Mutating a minibinder against a Nitrosomonas PAS domain protein

The target was a PAS domain S-box-containing protein from Nitrosomonas.

Target sequence: MNITSENTAELYDSRLQLRNKTTPVTLILTENGTVIESNEKSEKLLGLTIGKTGRKHISSLIPLLTEIDLLEKGNERVNPYLRFLSRIGHRFKVTGAQGRELSCLLYFSDIEYDNQHLIMVMIHPA

Starting minibinder: MTLKERYERYEASGYRPLVIPLERGGERALVIAFYREDDPGDPVPVPIQPVAAYTDEDLRLLQ

The predicted pose of the binder on its target:
Amino acid sequence: MNITSENTAELYDSRLQLRNKTTPVTLILTENGTVIESNEKSEKLLGLTIGKTGRKHISSLIPLLTEIDLLEKGNERVNPYLRFLSRIGHRFKVTGAQGRELSCLLYFSDIEYDNQHLIMVMIHPA
Amino acid sequence: MTLKERYERYEASGYRPLVIPLERGGERALVIAFYREDDPGDPVPVPIQPVAAYTDEDLRLLQ
């Protein structure tokens, strides 16, 4: 079967889920902290259905981010304090599905797409 | 650097790919990062490209 680019994308969405069952819960954020994409794992852990709501802010999931800026001021990069907390194994409070309080390790990464800066967050229940 | 070249380089160092579809402007792209399960705090993102830029071999590597 010859796979075109569109067919490949459709196949990979379904097949990537099966192959990536050990992949951590992962979110893609805008610089404002709006969650714009997630992997399928996020639905079970966090109760997210991005296609339906599309506007959830990361601070509703990670309450510390109501107190600490996601990005370093004067810099479009992830706040170094968040990276420090991640490096030392800080257990963040995370609001999970059905309002369940979770304790998670978090990892923040800067990514680039078409001159847009986005943030990737990996979430590991501790 | 091609996705295959990146994959082979990072797999040799114990990294695994993480893939998330991203749809913007009516076009689908893939967010790809290489991460280590034993030290996930420093994932290595790949420049994001439309799905159309990847070969069938590329996509099989991400499975």
């Amino acid at each position: 079967m010859n796979i075109t680019s569109e067919n490949t994308a459709e196949l990979y969405d379904s097949r990537l889920q099966l192959r990536n069952k050990t992949t951590p819960v992962t979110l893609i954020l805008t610089e404002n902290g709006t969650v714009i994409e997630s992997n399928e794992k996020s639905e079970k852990l966090l109760g997210l259905t991005i296609g339906k709501t599309g506007r959830k802010h990361i601070s509703s999931l990670i309450p510390l981010l109501t107190e600490i800026d996601l990005l370093e001021k004067g810099n479009e990069r992830v706040n170094p304090y968040l990276r420090f907390l991640s490096r030392i194994g800080h257990r963040f409070k995370v609001t999970g599905a059905q309002g369940r309080e979770l304790s998670c390790l978090l990892y923040f990464s800067d990514i680039e797409y078409d001159n847009q800066h986005l943030i990737m967050v990996m979430i590991h229940p501790a | 650097m091609t996705l295959k070249e990146r994959y082979e380089r990072y797999e040799a160092s114990g990294y695994r790919p993480l893939v998330i579809p991203l749809e913007r402007g009516g076009e689908r792209a893939l967010v790809i990062a290489f991460y280590r399960e034993d030290d996930p705090g420093d994932p290595v993102p790949v420049p994001i490209q439309p799905v159309a830029a990847y070969t069938d071999e590329d996509l099989r590597l991400l499975q």

All structures and effects on binding described here were computed, and none was tested by experiment.

(1) Carrying the loop mutation G41→E, the binder was predicted to attach about as firmly as the starting design, which remained the reference, meaning the best design so far. Glycine had only grazed target Y107, whereas glutamate lay against Y107 and formed a salt bridge with target R87. Binder L18 meanwhile lost contact with target T23. The new charge pair may have repaid little more than the cost of shedding water and ordering a flexible side chain.

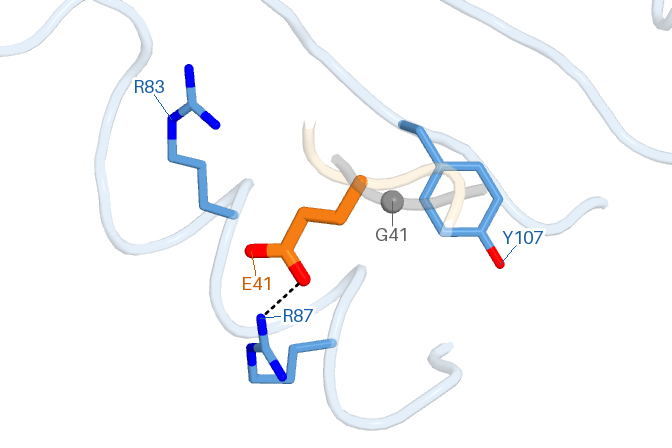
G41→E near target R83, R87 and Y107, with the old side chain in gray, the new one in orange and target residues in blue. In every panel, a dashed line is a polar contact in that particular model; the text goes by what most predictions agree on, which may be fewer bonds.

(2) The L18→S design, altered in the first strand, showed a large gain in predicted affinity and became the reference. Leucine had rested against target T23, T26, M120 and M122, while serine hydrogen-bonded to T26. Binder I20 gained contact with target S38 and N39, and binder P40 with target L105, although contacts of binder L22 and E23 with target E37, and of binder V51 with target A9, disappeared. A small polar residue probably suited the threonine and let its neighbors settle better.

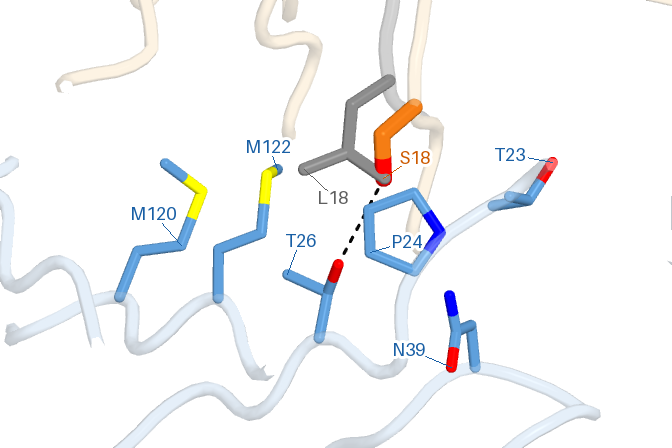
L18→S among target T23, T26, N39, M120 and M122.

(3) Following P45→V in a loop, the modeled complex was more stable, and the mutation joined S18 in the reference. Proline had touched target I111; valine kept that contact and also reached M120. Its branched hydrocarbon plausibly covered this nonpolar patch better. Elsewhere, binder E23 regained its backbone hydrogen bond to target E37, and binder R16 came close to the similarly charged target R19.

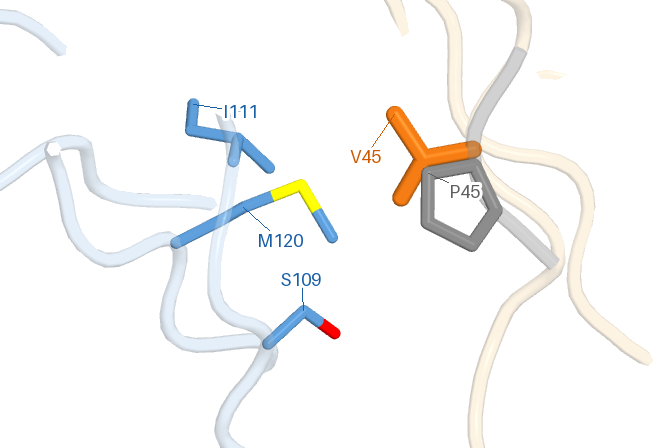
P45→V beside target S109, I111 and M120.

(4) The computed outcome of E27→Q, in the second strand, was essentially unchanged stability, so the reference stood. Both side chains only brushed target Y113, suggesting that the negative charge mattered little there. Binder R16 was no longer close to target R19, with no evident benefit.

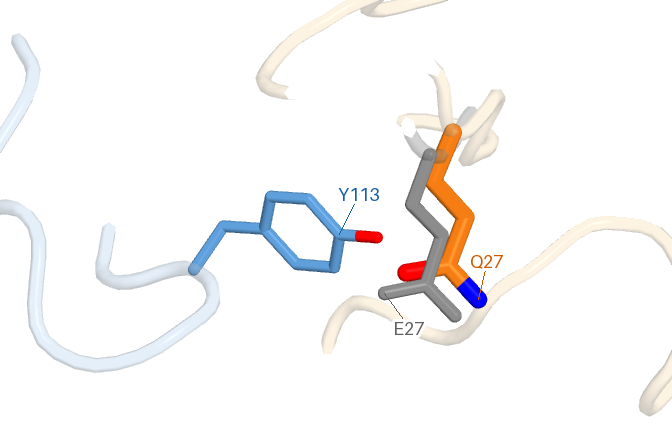
E27→Q next to target Y113.

(5) Next came the loop mutation G41→P, which worsened predicted binding and was dropped. Proline, like glycine, hardly met target Y107. Binder P43 gained contact with Y107, but binder P40 came away from target L105 and H124. Since glutamate had been tolerated here, proline's restricted backbone was a likelier cause than the mere presence of a side chain.

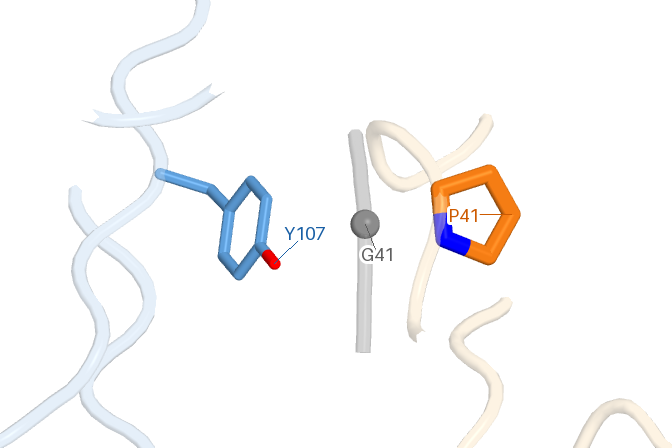
G41→P alongside target Y107.

(6) With I20→V in the first strand, the modeled complex appeared more stable than the reference and replaced it, so S18, V20 and V45 were now carried forward. Isoleucine had contacted target T26, L27, I28, E37, S38 and N39, and valine retained all but L27. Valine is shorter but keeps the branching that favors strands, so it may have fitted more comfortably, though the contacts alone did not explain the gain.

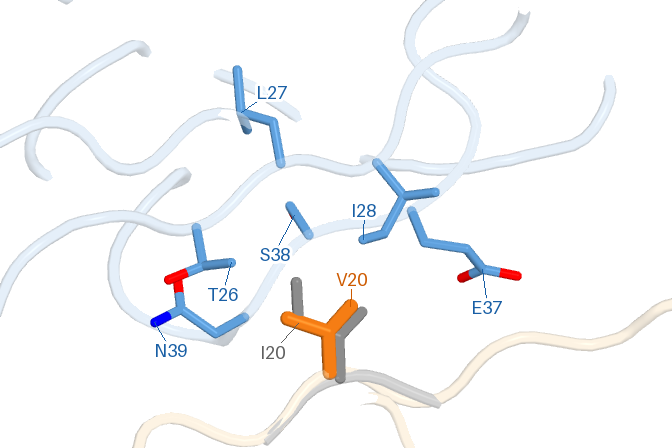
I20→V against target T26, L27, I28, E37, S38 and N39.

(7) Carrying E27→R in the second strand, the binder was expected to attach less firmly, and the reference was kept. Arginine skimmed target Y113 just as glutamate had. Binder S18 gained a hydrogen bond to target N39, while binder P40 lost target L105 and H124. Neutral glutamine had been harmless here, which pointed to an indirect effect of arginine's positive charge or length.

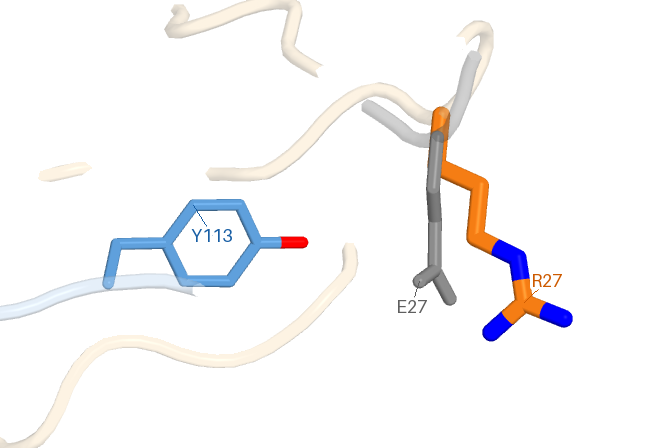
E27→R near target Y113.

(8) The first-strand mutation P21→L brought a large loss of predicted affinity and was discarded. Proline had lightly touched target E37 and S38, and leucine made similarly faint contact with D13 and E37. The binder shifted, bringing its R24 against target I36 but separating its V20 from target N39 and its P40 from target L105. Proline may have mattered chiefly by shaping the backbone.

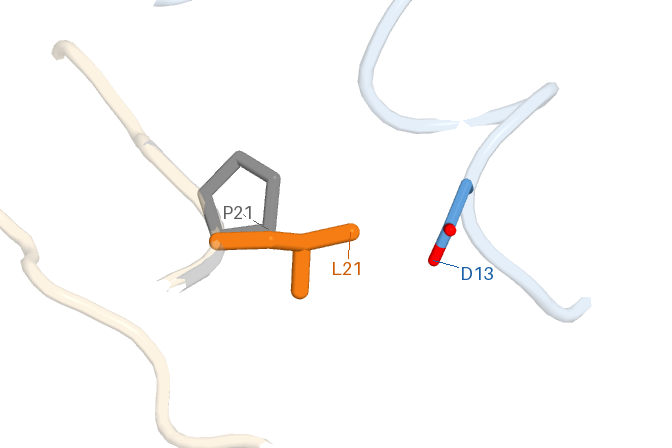
P21→L near target D13, with the old binder superimposed on the new pose.

(9) Following E37→L in a binder loop, the complex was predicted to be about equally stable, and the reference did not change. Glutamate had grazed target R19, whereas leucine settled against target T22. Placing a hydrocarbon beside this small polar residue apparently offered little net advantage.

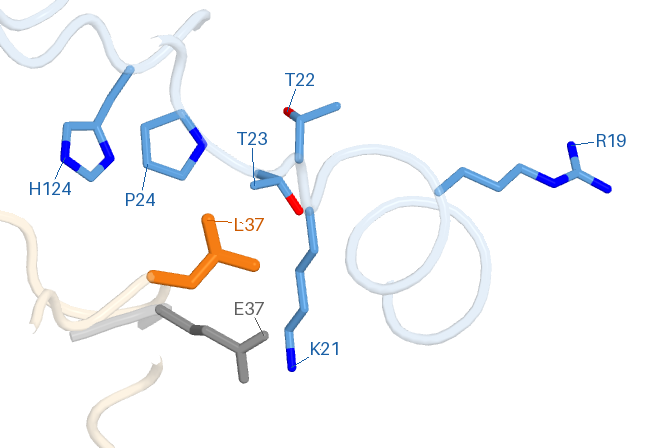
Binder E37→L among target R19, K21, T22, T23, P24 and H124.

(10) The first-strand mutation E23→K left computed stability about the same and was not adopted. Both residues made a backbone hydrogen bond to target E37, and binder R16 again parted from target R19. A lysine near a target glutamate might look attractive, but a bond through the main chain does not depend on side-chain charge, which probably explained the indifference.

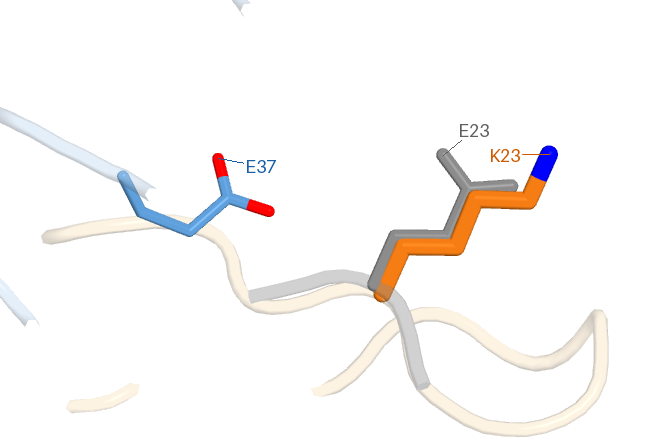
E23→K beside target E37.

(11) The next design carried A33→G in the second strand, which greatly worsened predicted binding and was rejected. Alanine's methyl group had sat against target M120, while glycine scarcely reached M120 or M122. The binder moved, and its P40 lost both contact with target L105 and a backbone hydrogen bond to target Y107. Removing the methyl probably left a gap and made the strand more flexible.

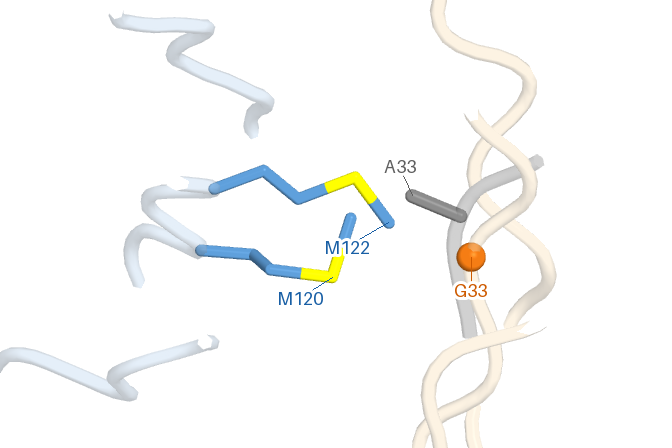
A33→G opposite target M120 and M122, with the old binder overlaid on the new pose.

(12) With A29→K in the second strand, the modeled complex appeared far less stable than the reference, which was retained. Lysine kept alanine's contact with target Y113 and added a hydrogen bond to it. However, binder V20 left target N39, binder P40 left target L105, and binder R16 drew away from target R19. A long, charged side chain may have been too costly to accommodate, even with the new bond.

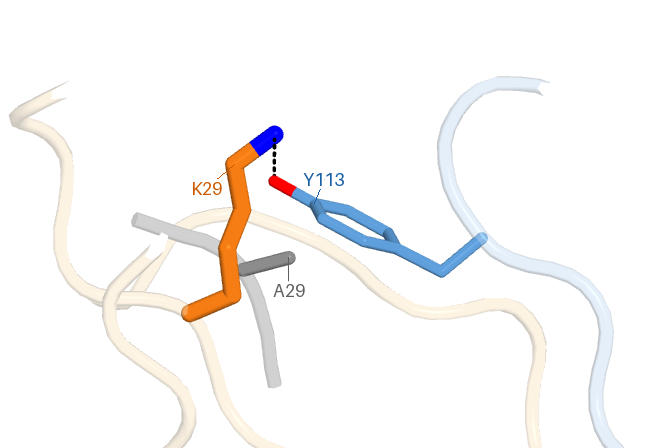
A29→K against target Y113.

(13) Carrying R16→S in the first strand, the binder was predicted to attach much less firmly, so arginine stayed. It had lain near target R19, a seemingly repulsive pairing, and serine made no lasting target contact. Yet binder P40 lost its contacts with target L105 and H124 and its backbone hydrogen bond to Y107. Arginine may have supported the binder's own structure enough to outweigh any repulsion.

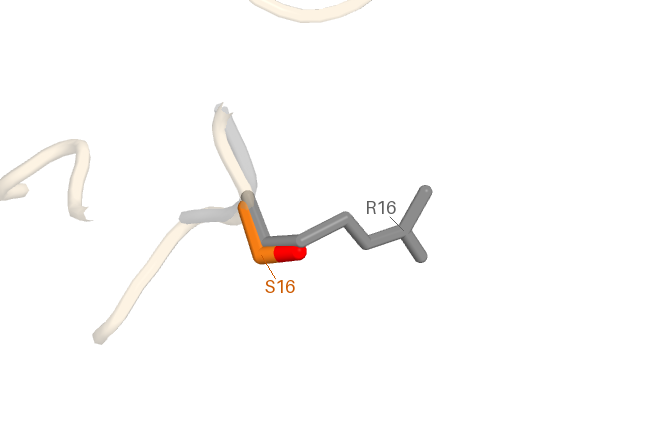
R16→S, with the old binder laid over the new pose and no target residue close enough to draw.

(14) The R36→D design, altered in the second strand, showed a large drop in predicted affinity and was set aside. Arginine had only brushed target H124, and aspartate had no steady partner on the target. Binder S18 gained a hydrogen bond to target N39, but binder P40 and P43 lost target L105 and M120, respectively. The reversed charge, or aspartate's poor fit to strands, may have disturbed the adjoining loop.

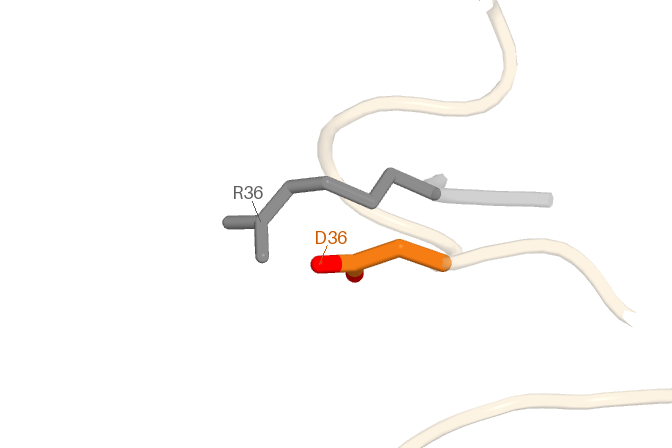
R36→D, with no target residue within drawing range.

(15) Following G41→F in the loop, the modeled complex was less stable, and the reference kept glycine. Despite its size, phenylalanine only grazed target Y107, as glycine had, along with target R87. Neighboring binder P40 lost target L105. Unlike glutamate at this position, the ring found no firm partner, so its bulk perhaps unsettled the loop without compensation.

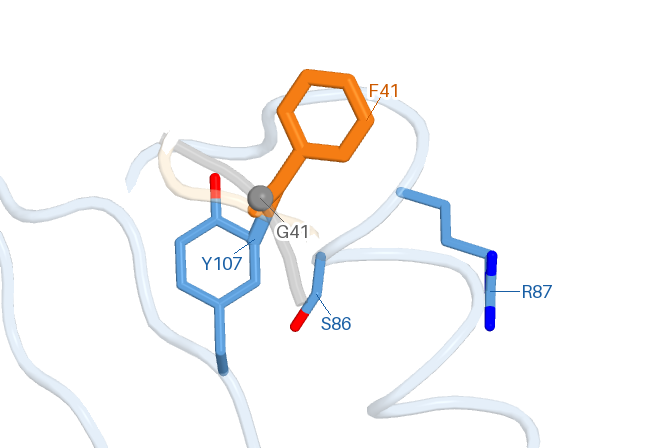
G41→F near target S86, R87 and Y107.

(16) The predicted outcome of D42→K, in the same loop, was a destabilized complex, and the mutation was not kept. Aspartate had faintly touched target Y107, while lysine made no persistent contact, and binder P40 again separated from target L105. The charge reversal may have altered the loop's preferred shape, though the direct contacts gave little explanation.

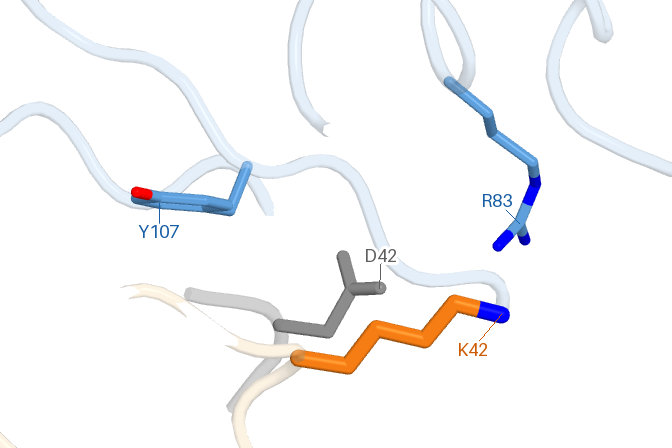
D42→K near target R83 and Y107.

(17) Then came E37→W in a binder loop, which left predicted binding about the same and the reference in place. Tryptophan, like glutamate, merely skimmed target R19. Together with the leucine result, this suggested a tolerant position at the rim, where a large ring found little surface to bury.

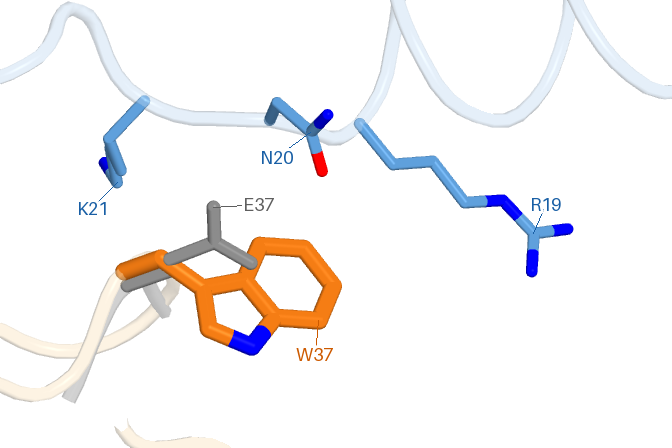
Binder E37→W beside target R19, N20 and K21.

(18) With the loop mutation P50→G, the modeled complex appeared much less stable than the reference, so proline remained. It had only just reached target Y113, and glycine held no steady contact. The binder changed position, its V20 losing target N39 and its P40 losing target L105 and the backbone bond to Y107. Exchanging the most constrained residue for the most flexible probably loosened a loop that helped position the interface.

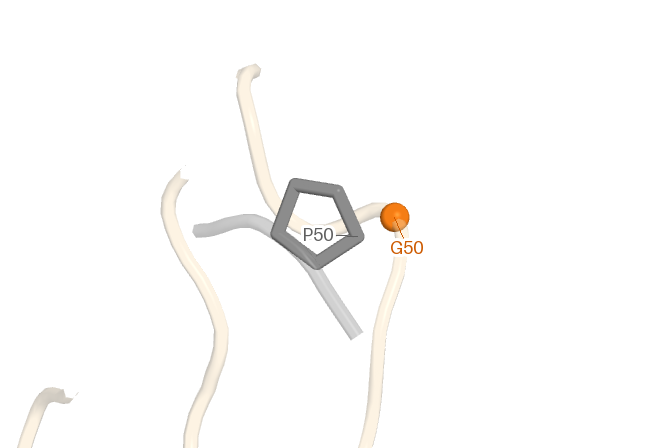
P50→G, with the old binder superimposed on the new pose and no target residue near enough to show.

(19) Carrying R36→Q in the second strand, the binder was expected to attach about as firmly as before, and the reference was unchanged. Glutamine brushed target H124 as arginine had. A positive charge therefore seemed dispensable here, and the earlier loss with aspartate more likely arose from its negative charge, short reach or backbone preferences.

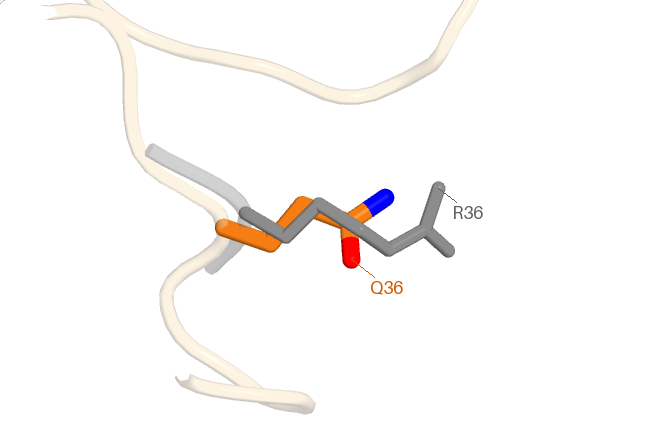
R36→Q, with no target residue close enough to appear.

The best design overall was L18→S/I20→V/P45→V, which had a confidently modeled interface and was predicted to bind far better than the starting minibinder.

Final sequence: MTLKERYERYEASGYRPSVVPLERGGERALVIAFYREDDPGDPVVVPIQPVAAYTDEDLRLLQ

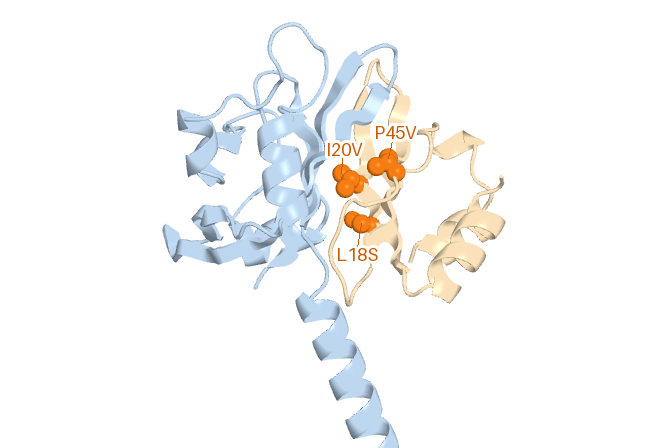
The whole final complex, with the target in pale blue, the binder in pale orange and the side chains from L18→S/I20→V/P45→V as orange spheres.

Against this target, the predictions favored compact side chains where the binder's strands met the target's. Binder position 18 did best with a small hydrogen-bonding residue facing target T26, and position 20 with valine against target T26, I28 and E37 to N39. Alanine suited binder positions 29 and 33, opposite target Y113 and M120, where lysine and glycine, respectively, were strongly disfavored.

Around these, the favored interface was largely nonpolar. Binder V45 covered target I111 and M120, binder V31 met I28 and I111, binder Y35 and P43 lay against M122, and binder L22 and I48 against Y113. Hydrogen bonds joined the backbone of binder E23 to target E37 and binder R24 to target Q116. Binder P40 rested on target L105, Y107 and H124, and its L105 contact vanished in every design predicted to be worse. That made it a useful sign of good seating, though P40, like several of these residues, was never itself mutated.

The predictions also favored keeping binder R16, P21, D42 and P50, which had little direct contact but may have held the binding surface in shape. They argued against arginine at binder position 27, aspartate at 36, and proline or phenylalanine at 41, and gave no clear reward for a salt bridge at 41 or large hydrophobic residues at 37.